# Antibody substitutions against ribosomal protein bS20

The antibody Fv studied here covers an acidic loop and neighbouring helical surfaces, one rich in arginine, on small ribosomal subunit protein bS20 from Phycisphaerae. Nothing is measured: the structures are generated by a model, and the effects on binding are predicted from them.

Target sequence: MALPNNESTKKRVRQTVRRTALNRWRKLRLKTQTQTFESSLRGDDVGEATTQFRRLCRVLDKMSHTPILHRNTAARRKARMHARLKAMQEAAAA

Starting design: VH: EVKLLESGGGLVKPGGSLKLSCTASGISFSTAEASWVRQIPEKRLEWVASIDKDGNLYYPDSVAGRFTISRDNVRNILYLQMSSLRSEDTALYYCARGSSMSYWGQGTLVTVSS VL: DIVMTQAAFSNPVTLGTSASISCRSTKSVVDSYGDTPLYWYLQKPGQSPQLLIYQGSYRYSGVPNRFSSSGSGTDFTLRISRVEAEDVGVYYCAQSLNNRVTFGGGTKLEIK

In silico complex, binder last:
Amino acid sequence: MALPNNESTKKRVRQTVRRTALNRWRKLRLKTQTQTFESSLRGDDVGEATTQFRRLCRVLDKMSHTPILHRNTAARRKARMHARLKAMQEAAAA
Amino acid sequence: EVKLLESGGGLVKPGGSLKLSCTASGISFSTAEASWVRQIPEKRLEWVASIDKDGNLYYPDSVAGRFTISRDNVRNILYLQMSSLRSEDTALYYCARGSSMSYWGQGTLVTVSS
Amino acid sequence: DIVMTQAAFSNPVTLGTSASISCRSTKSVVDSYGDTPLYWYLQKPGQSPQLLIYQGSYRYSGVPNRFSSSGSGTDFTLRISRVEAEDVGVYYCAQSLNNRVTFGGGTKLEIK
């Protein structure tokens, strides 16, 4: 059985480091956009909340094509966040 | 109930200065964009200043360098400091709250005349 | 800056009929996120402006569903079905692309 050479092992380590950094950035981007939307719900600005909801949906869709998010989880989050936006829109009608 | 109330309008000579205030009840200026919009009666609306929730300031070229928007988040008051006033600045000045300008006050009249 | 152009008058309308109000921009009103920061306001006689439509096509809370907005890019239309006496006033479109707001000149809706 041939052992992997030192250069093949070093290549795998470099690839793992880059992939881990990319996935951390993706998670941060999703977290940031989620927090932005949630803040907009508290700000009593239905236009801003609507805009941030659409942006959050685009980020969820993009991340659902990566290892950090399953598409079924993205769909559930979109539905939950949409319901929160609808509740805010209905409350603003008062 | 949300209400916006402008004040501080009046008669001022060209070259003069005036500070407008807008008080808000039932809603906070700190959590959304706020703006000033002016109108000569039966003429078009003209945006003149905005402050976003992060404190960034925006102006059209027609008033840049002469008008300054600010807010006091503690007292919940929006301001418009106007300087180097010209006759074309004569208008009814509204404050508006929100990125979509979903709340408007009744306006305060500024007249610039010798 | 983006110029928003509206006709100054809509033809006087008979109560219960439909009206359309056009707004045209000199540049596309679409931001880098694909959102359309386009707005419609009504100013009734003697009143402050009130929001009708935001972000291209969303009706603001309390606005009747007989108001709708369509269009994209540079050409936008506000449609009012079954016009009522309370709809009298001046209708303004506005855009807020790049944090710079411009309003159309307004279109006056009158009842026959």
């Amino acid at each position: 059985m041939a052992l992997p050479n030192n250069e093949s092992t070093k290549k795998r380590v470099r690839q793992t480091v880059r992939r881990t950094a990319l996935n951390r950035w993706r998670k941060l981007r999703l977290k940031t956009q989620t927090q932005t939307f949630e803040s907009s719900l508290r700000g009593d600005d239905v236009g801003e909340a609507t805009t941030q909801f659409r942006r959050l949906c685009r980020v969820l869709d993009k991340m659902s094509h990566t290892p950090i998010l399953h598409r079924n989880t993205a769909a559930r989050r979109k539905a939950r966040m949409h319901a929160r936006l609808k509740a805010m829109q209905e409350a603003a009608a008062a | 109930e949300v209400k916006l109330l402008e004040s501080g309008g009046g008669l001022v000579k060209p070259g003069g200065s005036l500070k407008l205030s807008c008080t808000a009840s039932g809603i906070s200026f700190s959590t959304a964009e706020a703006s000033w919009v002016r109108q000569i009666p039966e003429k078009r609306l003209e945006w003149v200043a905005s402050i976003d929730k992060d404190g960034n300031l925006y102006y059209p070229d027609s008033v840049a360098g002469r008008f300054t928007i600010s807010r006091d988040n503690v007292r919940n008051i929006l301001y418009l400091q106007m300087s180097s006033l010209r006759s074309e600045d004569t208008a009814l000045y509204y404050c508006a709250r929100g990125s979509s300008m979903s709340y408007w006050g009744q306006g305060t009249l500024v007249t610039v005349s010798s | 800056d983006i110029v928003m152009t509206q006709a100054a008058f809509s033809n006087p309308v008979t109560l219960g009929t439909s009206a359309s109000i056009s707004c045209r921009s000199t540049k596309s009103v679409v931001d880098s996120y694909g959102d359309t920061p386009l707005y419609w306001y009504l100013q009734k006689p003697g009143q402050s402006p009130q929001l009708l439509i935001y972000q291209g096509s969303y009706r603001y809370s309390g606005v009747p569903n007989r108001f709708s907005s369509s269009g994209s890019g540079t050409d936008f239309t506000l449609r009012i079905s079954r016009v009522e006496a309370e709809d009298v006033g001046v209708y303004y479109c506005a855009q807020s692309l790049n944090n710079r707001v411009t309003f159309g000149g307004g279109t006056k809706l009158e009842i026959k």

Numbering is sequential along each chain. H: and L: mark the heavy and light chains, and unprefixed residues belong to the target. Each candidate is built on and compared with the incumbent, the best design so far.

## H:Y103H

What does histidine do at this CDR-H3 position?

It is predicted to be neutral and is not kept. H:Tyr103 only grazes Asp44 and the histidine makes no lasting contact, so there appears to be little to lose.

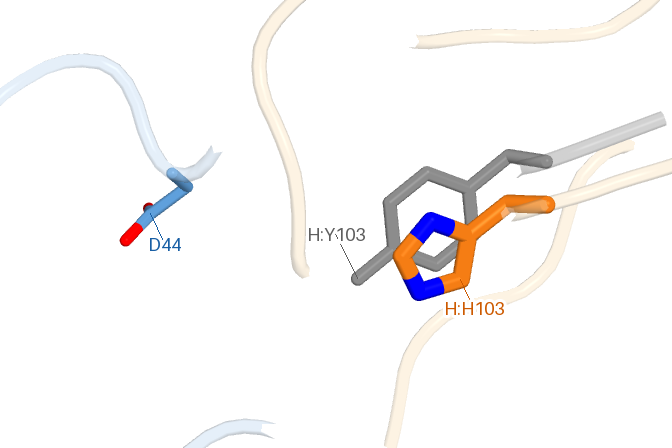
H:Y103H beside Asp44, with the old side chain gray, the new one orange and target residues blue. Here and below, any dashes link polar atoms that lie close in one sampled model; the text follows the consensus of the predictions, so the two can differ.

## H:S102D

How does an acid fare next door?

Predicted affinity rises, making this the incumbent. The serine has no stable contact, whereas H:Asp102 brushes Val46. H:Arg97 now packs against Asp44, while L:Tyr58 loses its hydrogen bond to Arg54. The aspartate forms no salt bridge with the target, so its benefit may be indirect.

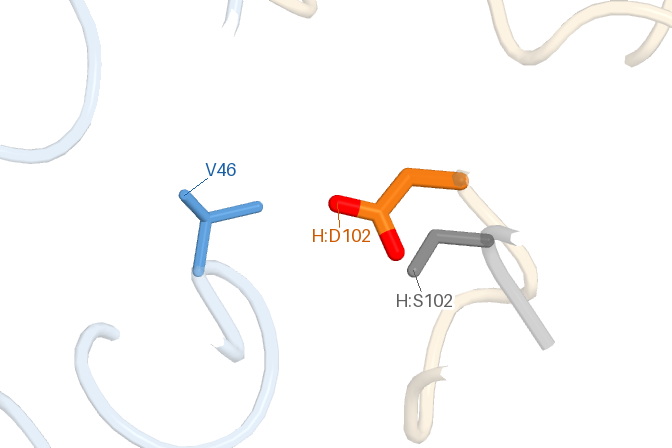
H:S102D near Val46.

## H:G98S/H:D102S/L:D31N

What follows from two CDR-H3 serines and a CDR-L1 amide?

The candidate comes out behind in the prediction. H:Ser98 packs against Asp45, which glycine only skims, but the touch on Val46 disappears. L:Asn31 stays marginal to Arg55, like the aspartate before it. Undoing the helpful H:S102D plausibly contributes, though the effects cannot be separated.

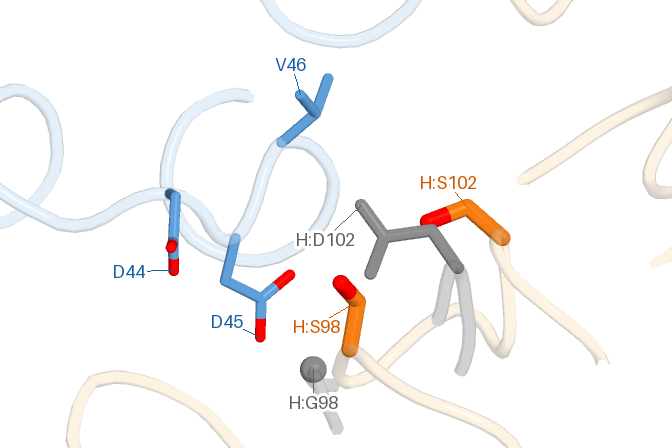
H:G98S and H:D102S with Asp44, Asp45 and Val46.

## H:E33W/L:D35F/L:Y58T

Can CDR-H1 and CDR-L1 take aromatic rings while CDR-L2 gives one up?

Predicted affinity is far lower, and no reliable pose emerges. In the incumbent, L:Asp35 forms salt bridges with Arg54 and Arg58, which phenylalanine cannot do. Threonine offers much less surface than L:Tyr58 lays against Thr50 and Arg54, and tryptophan adds bulk where H:Glu33 skims Asp45. Any of these could be responsible.

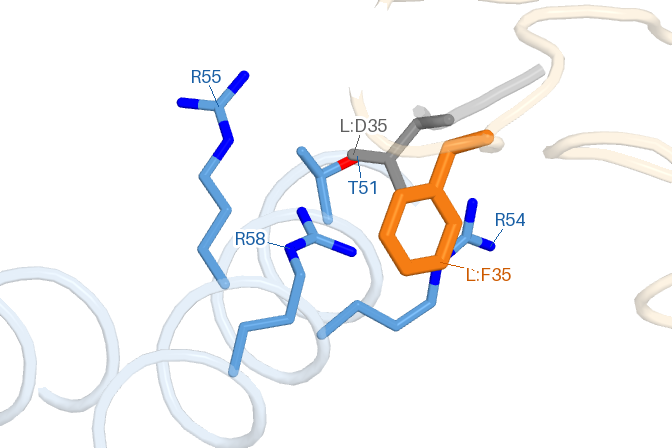
L:D35F laid onto the earlier pose, with Thr51, Arg54, Arg55 and Arg58.

## L:L97V

Does a shorter side chain in CDR-L3 matter?

It is predicted to weaken binding, although neither leucine nor valine holds a contact with the target. Elsewhere, H:Thr31 and H:Arg97 trade hydrogen bonds to the Gly43 backbone for interactions with Asp44. The contacts offer no clear explanation.

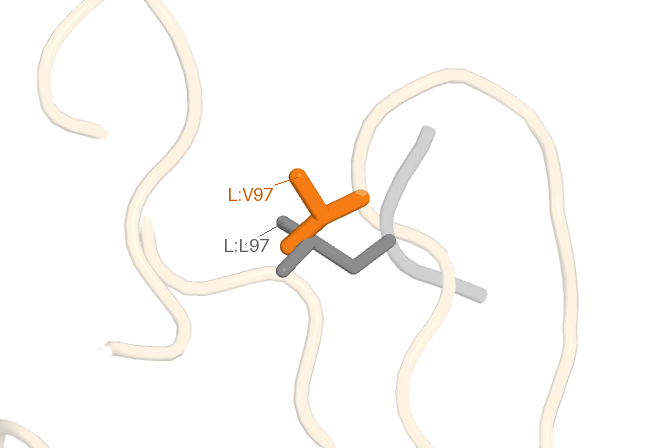
L:L97V, with no target residue close enough to draw.

## H:G98A/H:D102S/L:V29L

What about three modest changes across CDR-H3 and CDR-L1?

Together they are predicted to be strongly deleterious, and the model cannot place the antibody with confidence. The heavy-chain residues replaced only graze Asp45 and Val46, and L:Val29 has no regular contact. Altered loop shape is a possible cause, since glycine allows backbone angles that alanine disfavors.

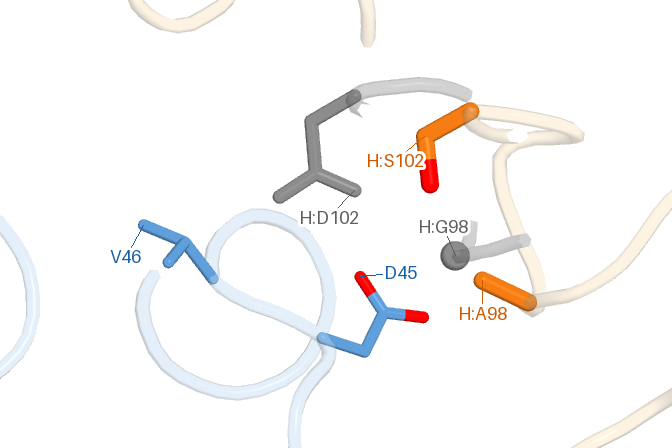
H:G98A and H:D102S with Asp45 and Val46.

## H:E33P/H:Y103H/L:Y33W

How do proline, histidine and tryptophan fare together?

They come out ahead in the prediction, and all three enter the incumbent. L:Trp33 keeps the tyrosine's packing on Arg55 and backbone hydrogen bond to Arg58, and its larger ring also reaches Val59. H:Pro33 still skims Asp45 but removes a negative charge near it. H:His103 gives up a faint touch on Ala92, and L:Tyr58 regains its bond to Arg54. Added packing and reduced repulsion are both plausible, but neither is tested alone.

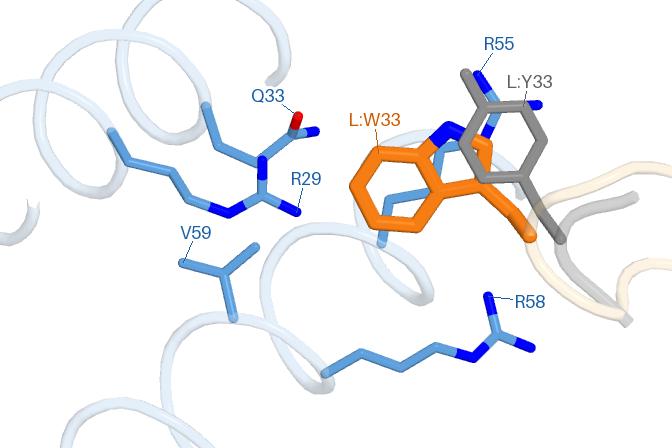
L:Y33W with Arg29, Gln33, Arg55, Arg58 and Val59.

## H:S100N

Is there room for asparagine in the middle of CDR-H3?

Predicted affinity falls. Both side chains lie at the fringe of Asp45 and Gly47. H:Ile27 loses its packing on Asp44, and H:Thr31 moves from Gly43 to Asp44. The larger residue may disturb how the heavy chain sits on the target's loop.

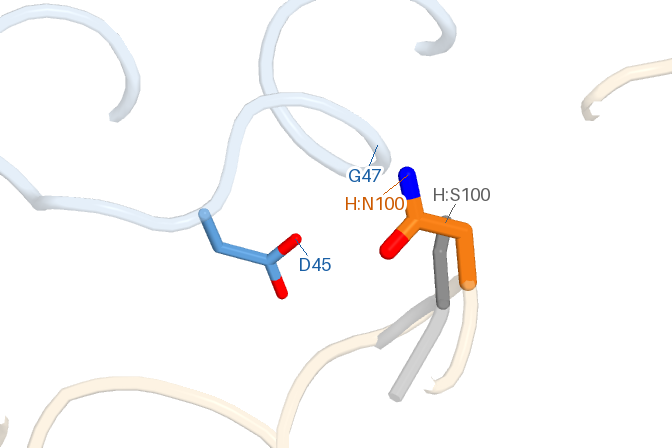
H:S100N beside Asp45 and Gly47.

## H:S99I/L:D31L/L:Y54K

What happens with two aliphatic residues and a framework lysine?

Predicted affinity falls sharply, leaving no trustworthy pose. Isoleucine lacks the hydroxyl of H:Ser99, which hydrogen-bonds to Asp45 and the Glu48 backbone. Leucine cannot keep the salt bridge from L:Asp31 to Arg55. Lysine replaces L:Tyr54, which packs on Val46, Gly47 and Thr50 and bonds to Thr50 and Gln89. These losses probably compound.

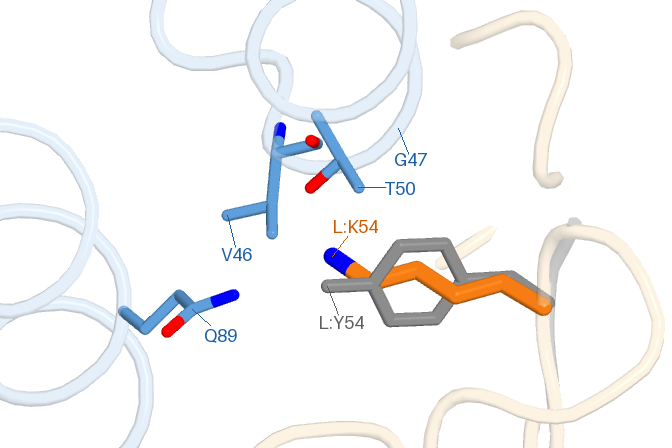
L:Y54K laid onto the earlier pose, with Val46, Gly47, Thr50 and Gln89.

## H:R97Y/H:S99V/L:Y54H

How do tyrosine and valine in CDR-H3 combine with a framework histidine?

Predicted affinity is lower. H:Tyr97 packs on Asp44 but lacks the arginine's hydrogen bonds to the Gly43 and Asp44 backbone. H:Val99 keeps the main-chain bond to Asp45 and packs on Gly47 and Glu48, but loses the hydroxyl's bonds. L:His54 retains only packing on Thr50. Nonpolar contact seems a poor replacement for this polar network.

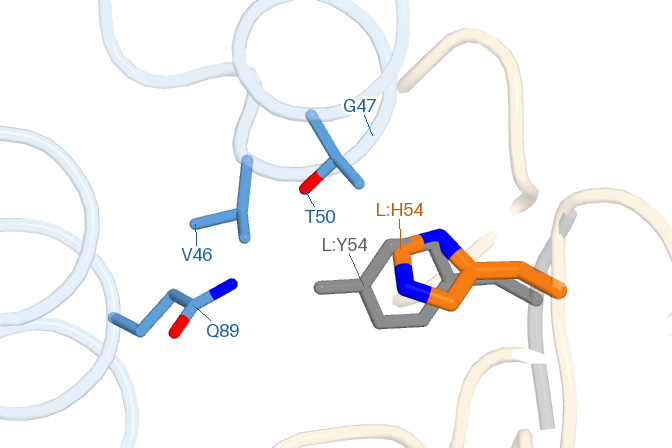
L:Y54H with Val46, Gly47, Thr50 and Gln89.

## H:P33A/H:G98P/L:Y58R

What comes of exchanging these heavy-chain residues and putting arginine in CDR-L2?

The set is predicted to be deleterious. L:Arg58 still packs on Arg54, but brings like charges together and loses the tyrosine's hydrogen bond there and its packing on Thr50. Both heavy-chain positions lose their light touch on Asp45, and H:Ala32 no longer packs against it. Repulsion and loop distortion may each contribute.

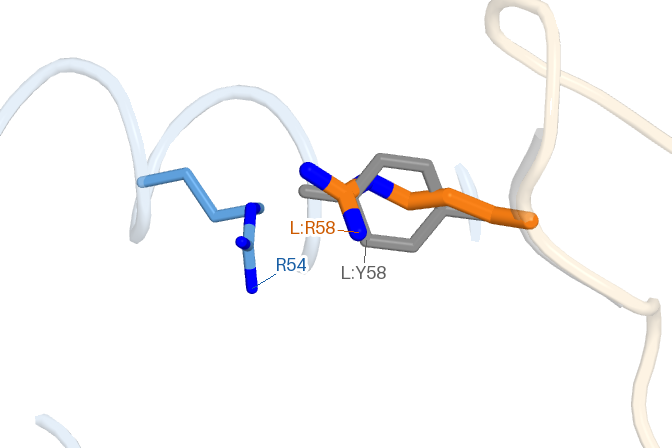
L:Y58R beside Arg54, with the old binder laid onto the new pose.

## H:D52T

Does removing a CDR-H2 charge make a difference?

Predicted affinity is about the same, so the incumbent stays. Neither aspartate nor threonine engages the target consistently, which fits the result.

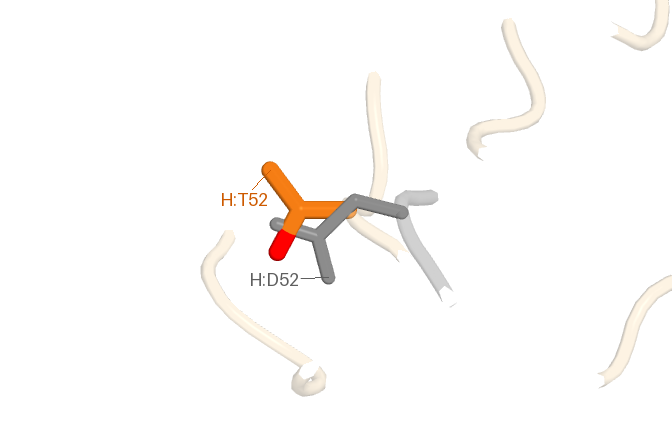
H:D52T, with no target residue near enough to show.

## H:D52T/L:W33Y/L:Y54G

What if that threonine is joined by a CDR-L1 tyrosine and a framework glycine?

Predicted affinity is higher, and this candidate becomes the incumbent. H:Thr52 remains out of contact, L:Tyr33 keeps Arg55 and Arg58 but loses Val59, and L:Gly54 surrenders all the former ring's contacts.

The pose shifts, however. H:Arg97 forms a salt bridge with Asp44, L:Asp35 packs on Arg55, and L:Tyr58 now lies against Thr50, Phe53, Arg54, His82, Leu85 and Gln89. Removing the framework ring may let CDR-L2 settle against the helices, though that substitution is not tested alone.

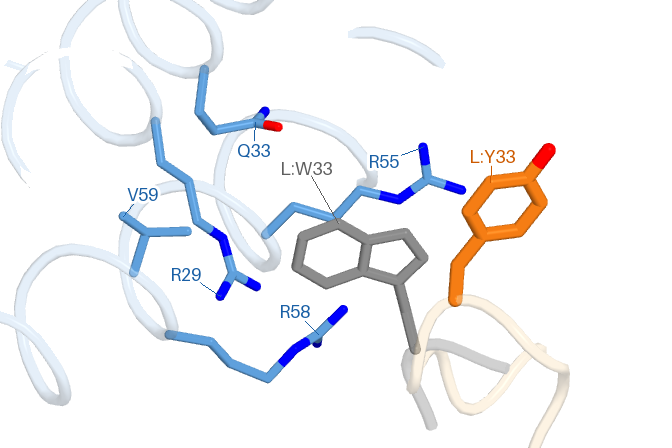
L:W33Y with Arg29, Gln33, Arg55, Arg58 and Val59.

## H:H103Y/L:D31N/L:G54Y

What results from restoring two tyrosines alongside a CDR-L1 asparagine?

This is predicted to weaken binding. L:Tyr54 recovers its contacts with Val46, Gly47, Thr50 and Gln89, but L:Gln55 loses packing on Thr51 and L:Ser57 its bond to Arg54. The other changes look minor: H:Tyr103 grazes Ala92 as histidine does, and L:Asn31 gains a faint touch on Arg55. The ring may obstruct a better fit for its neighbours.

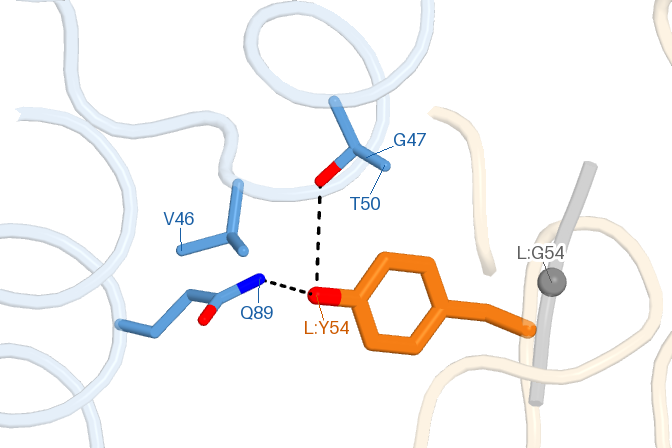
L:G54Y with Val46, Gly47, Thr50 and Gln89.

## H:S100I/L:G34A/L:Y60V

How do aliphatic side chains fare across three loops?

The candidate comes out behind in the prediction. H:Ile100 packs on Gly47, which serine only brushes, and L:Ala34 remains marginal to Arg58. L:Val60 loses the tyrosine's packing on Val46 and Thr50, while L:Tyr58 lets go of Phe53 and Arg54. A looser CDR-L2 is a likely contributor.

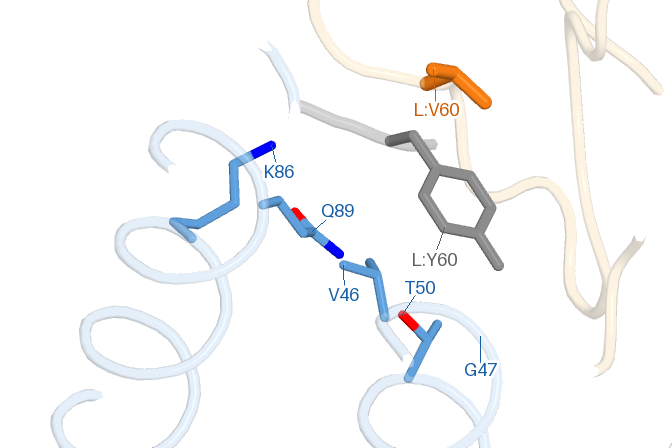
L:Y60V with Val46, Gly47, Thr50, Lys86 and Gln89.

## H:R97Y/L:Y58W/L:Y60S

What does redistributing aromatic rings in CDR-H3 and CDR-L2 do?

Predicted affinity falls. H:Tyr97 trades the salt bridge and hydrogen bond at Asp44 for packing. The pose shifts, and L:Trp58 lies on Val46, Gly47 and Thr50, away from Phe53, His82 and Leu85. L:Ser60 has no lasting contact where tyrosine covers Val46 and Thr50. The larger ring apparently cannot offset these losses.

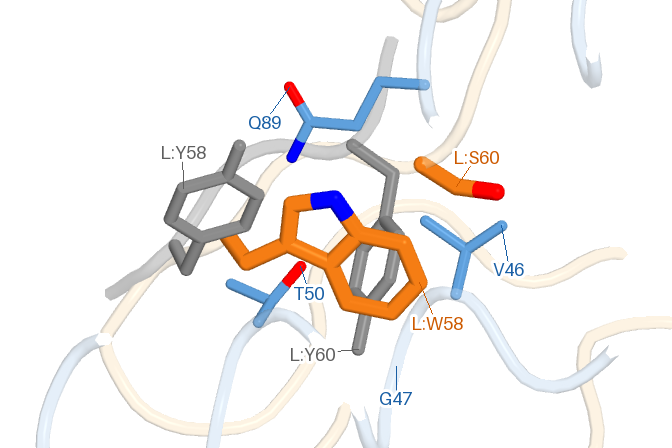
L:Y58W and L:Y60S with Val46, Gly47, Thr50 and Gln89, the old binder laid onto the new pose.

## What the target wants from a binder

The best design carries H:E33P/H:D52T/H:S102D/H:Y103H/L:Y54G. Its predicted affinity is far higher than the starting design's, and its modelled interface is moderately confident.

Final design: VH: EVKLLESGGGLVKPGGSLKLSCTASGISFSTAPASWVRQIPEKRLEWVASITKDGNLYYPDSVAGRFTISRDNVRNILYLQMSSLRSEDTALYYCARGSSMDHWGQGTLVTVSS VL: DIVMTQAAFSNPVTLGTSASISCRSTKSVVDSYGDTPLYWYLQKPGQSPQLLIGQGSYRYSGVPNRFSSSGSGTDFTLRISRVEAEDVGVYYCAQSLNNRVTFGGGTKLEIK

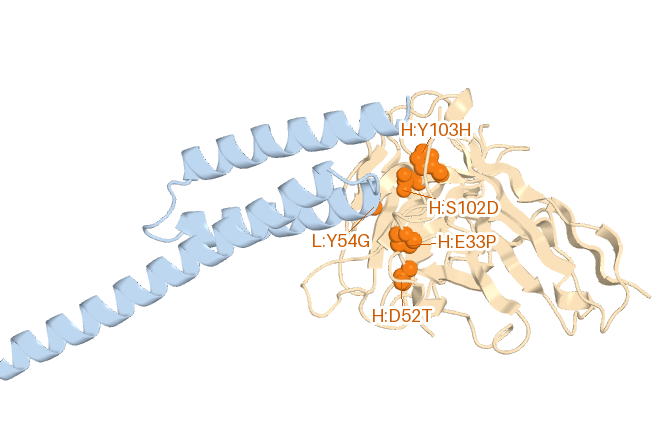
The final complex, with the target pale blue, the binder pale orange and side chains that differ from the start as orange spheres.

At the acidic loop, the predictions favor positive charge and hydrogen-bond donors: H:Arg97 and H:Thr31 for Asp44, and H:Ser99 for Asp45. Small residues at H:98 and H:100 look safest. H:Asp102 is favored when introduced, although it ends up near the like charge of Asp45.

Along the basic helix, they favor an acid at L:35 for Arg55 and Arg58, and an aromatic ring at L:33 against Arg55. CDR-L2 carries much of the rest, with tyrosines at L:58 and L:60 packing on the helices, and polar L:Gln55 and L:Ser57 bonding to Thr51 and Arg54. Glycine at L:54 accompanies this fit.

The predictions argue against positive charge beside Arg54, hydrophobic replacements for the polar anchors, shrinking the CDR-L2 tyrosines and shortening L:Leu97. Most of these lessons come from combined substitutions, so each position's individual share remains uncertain.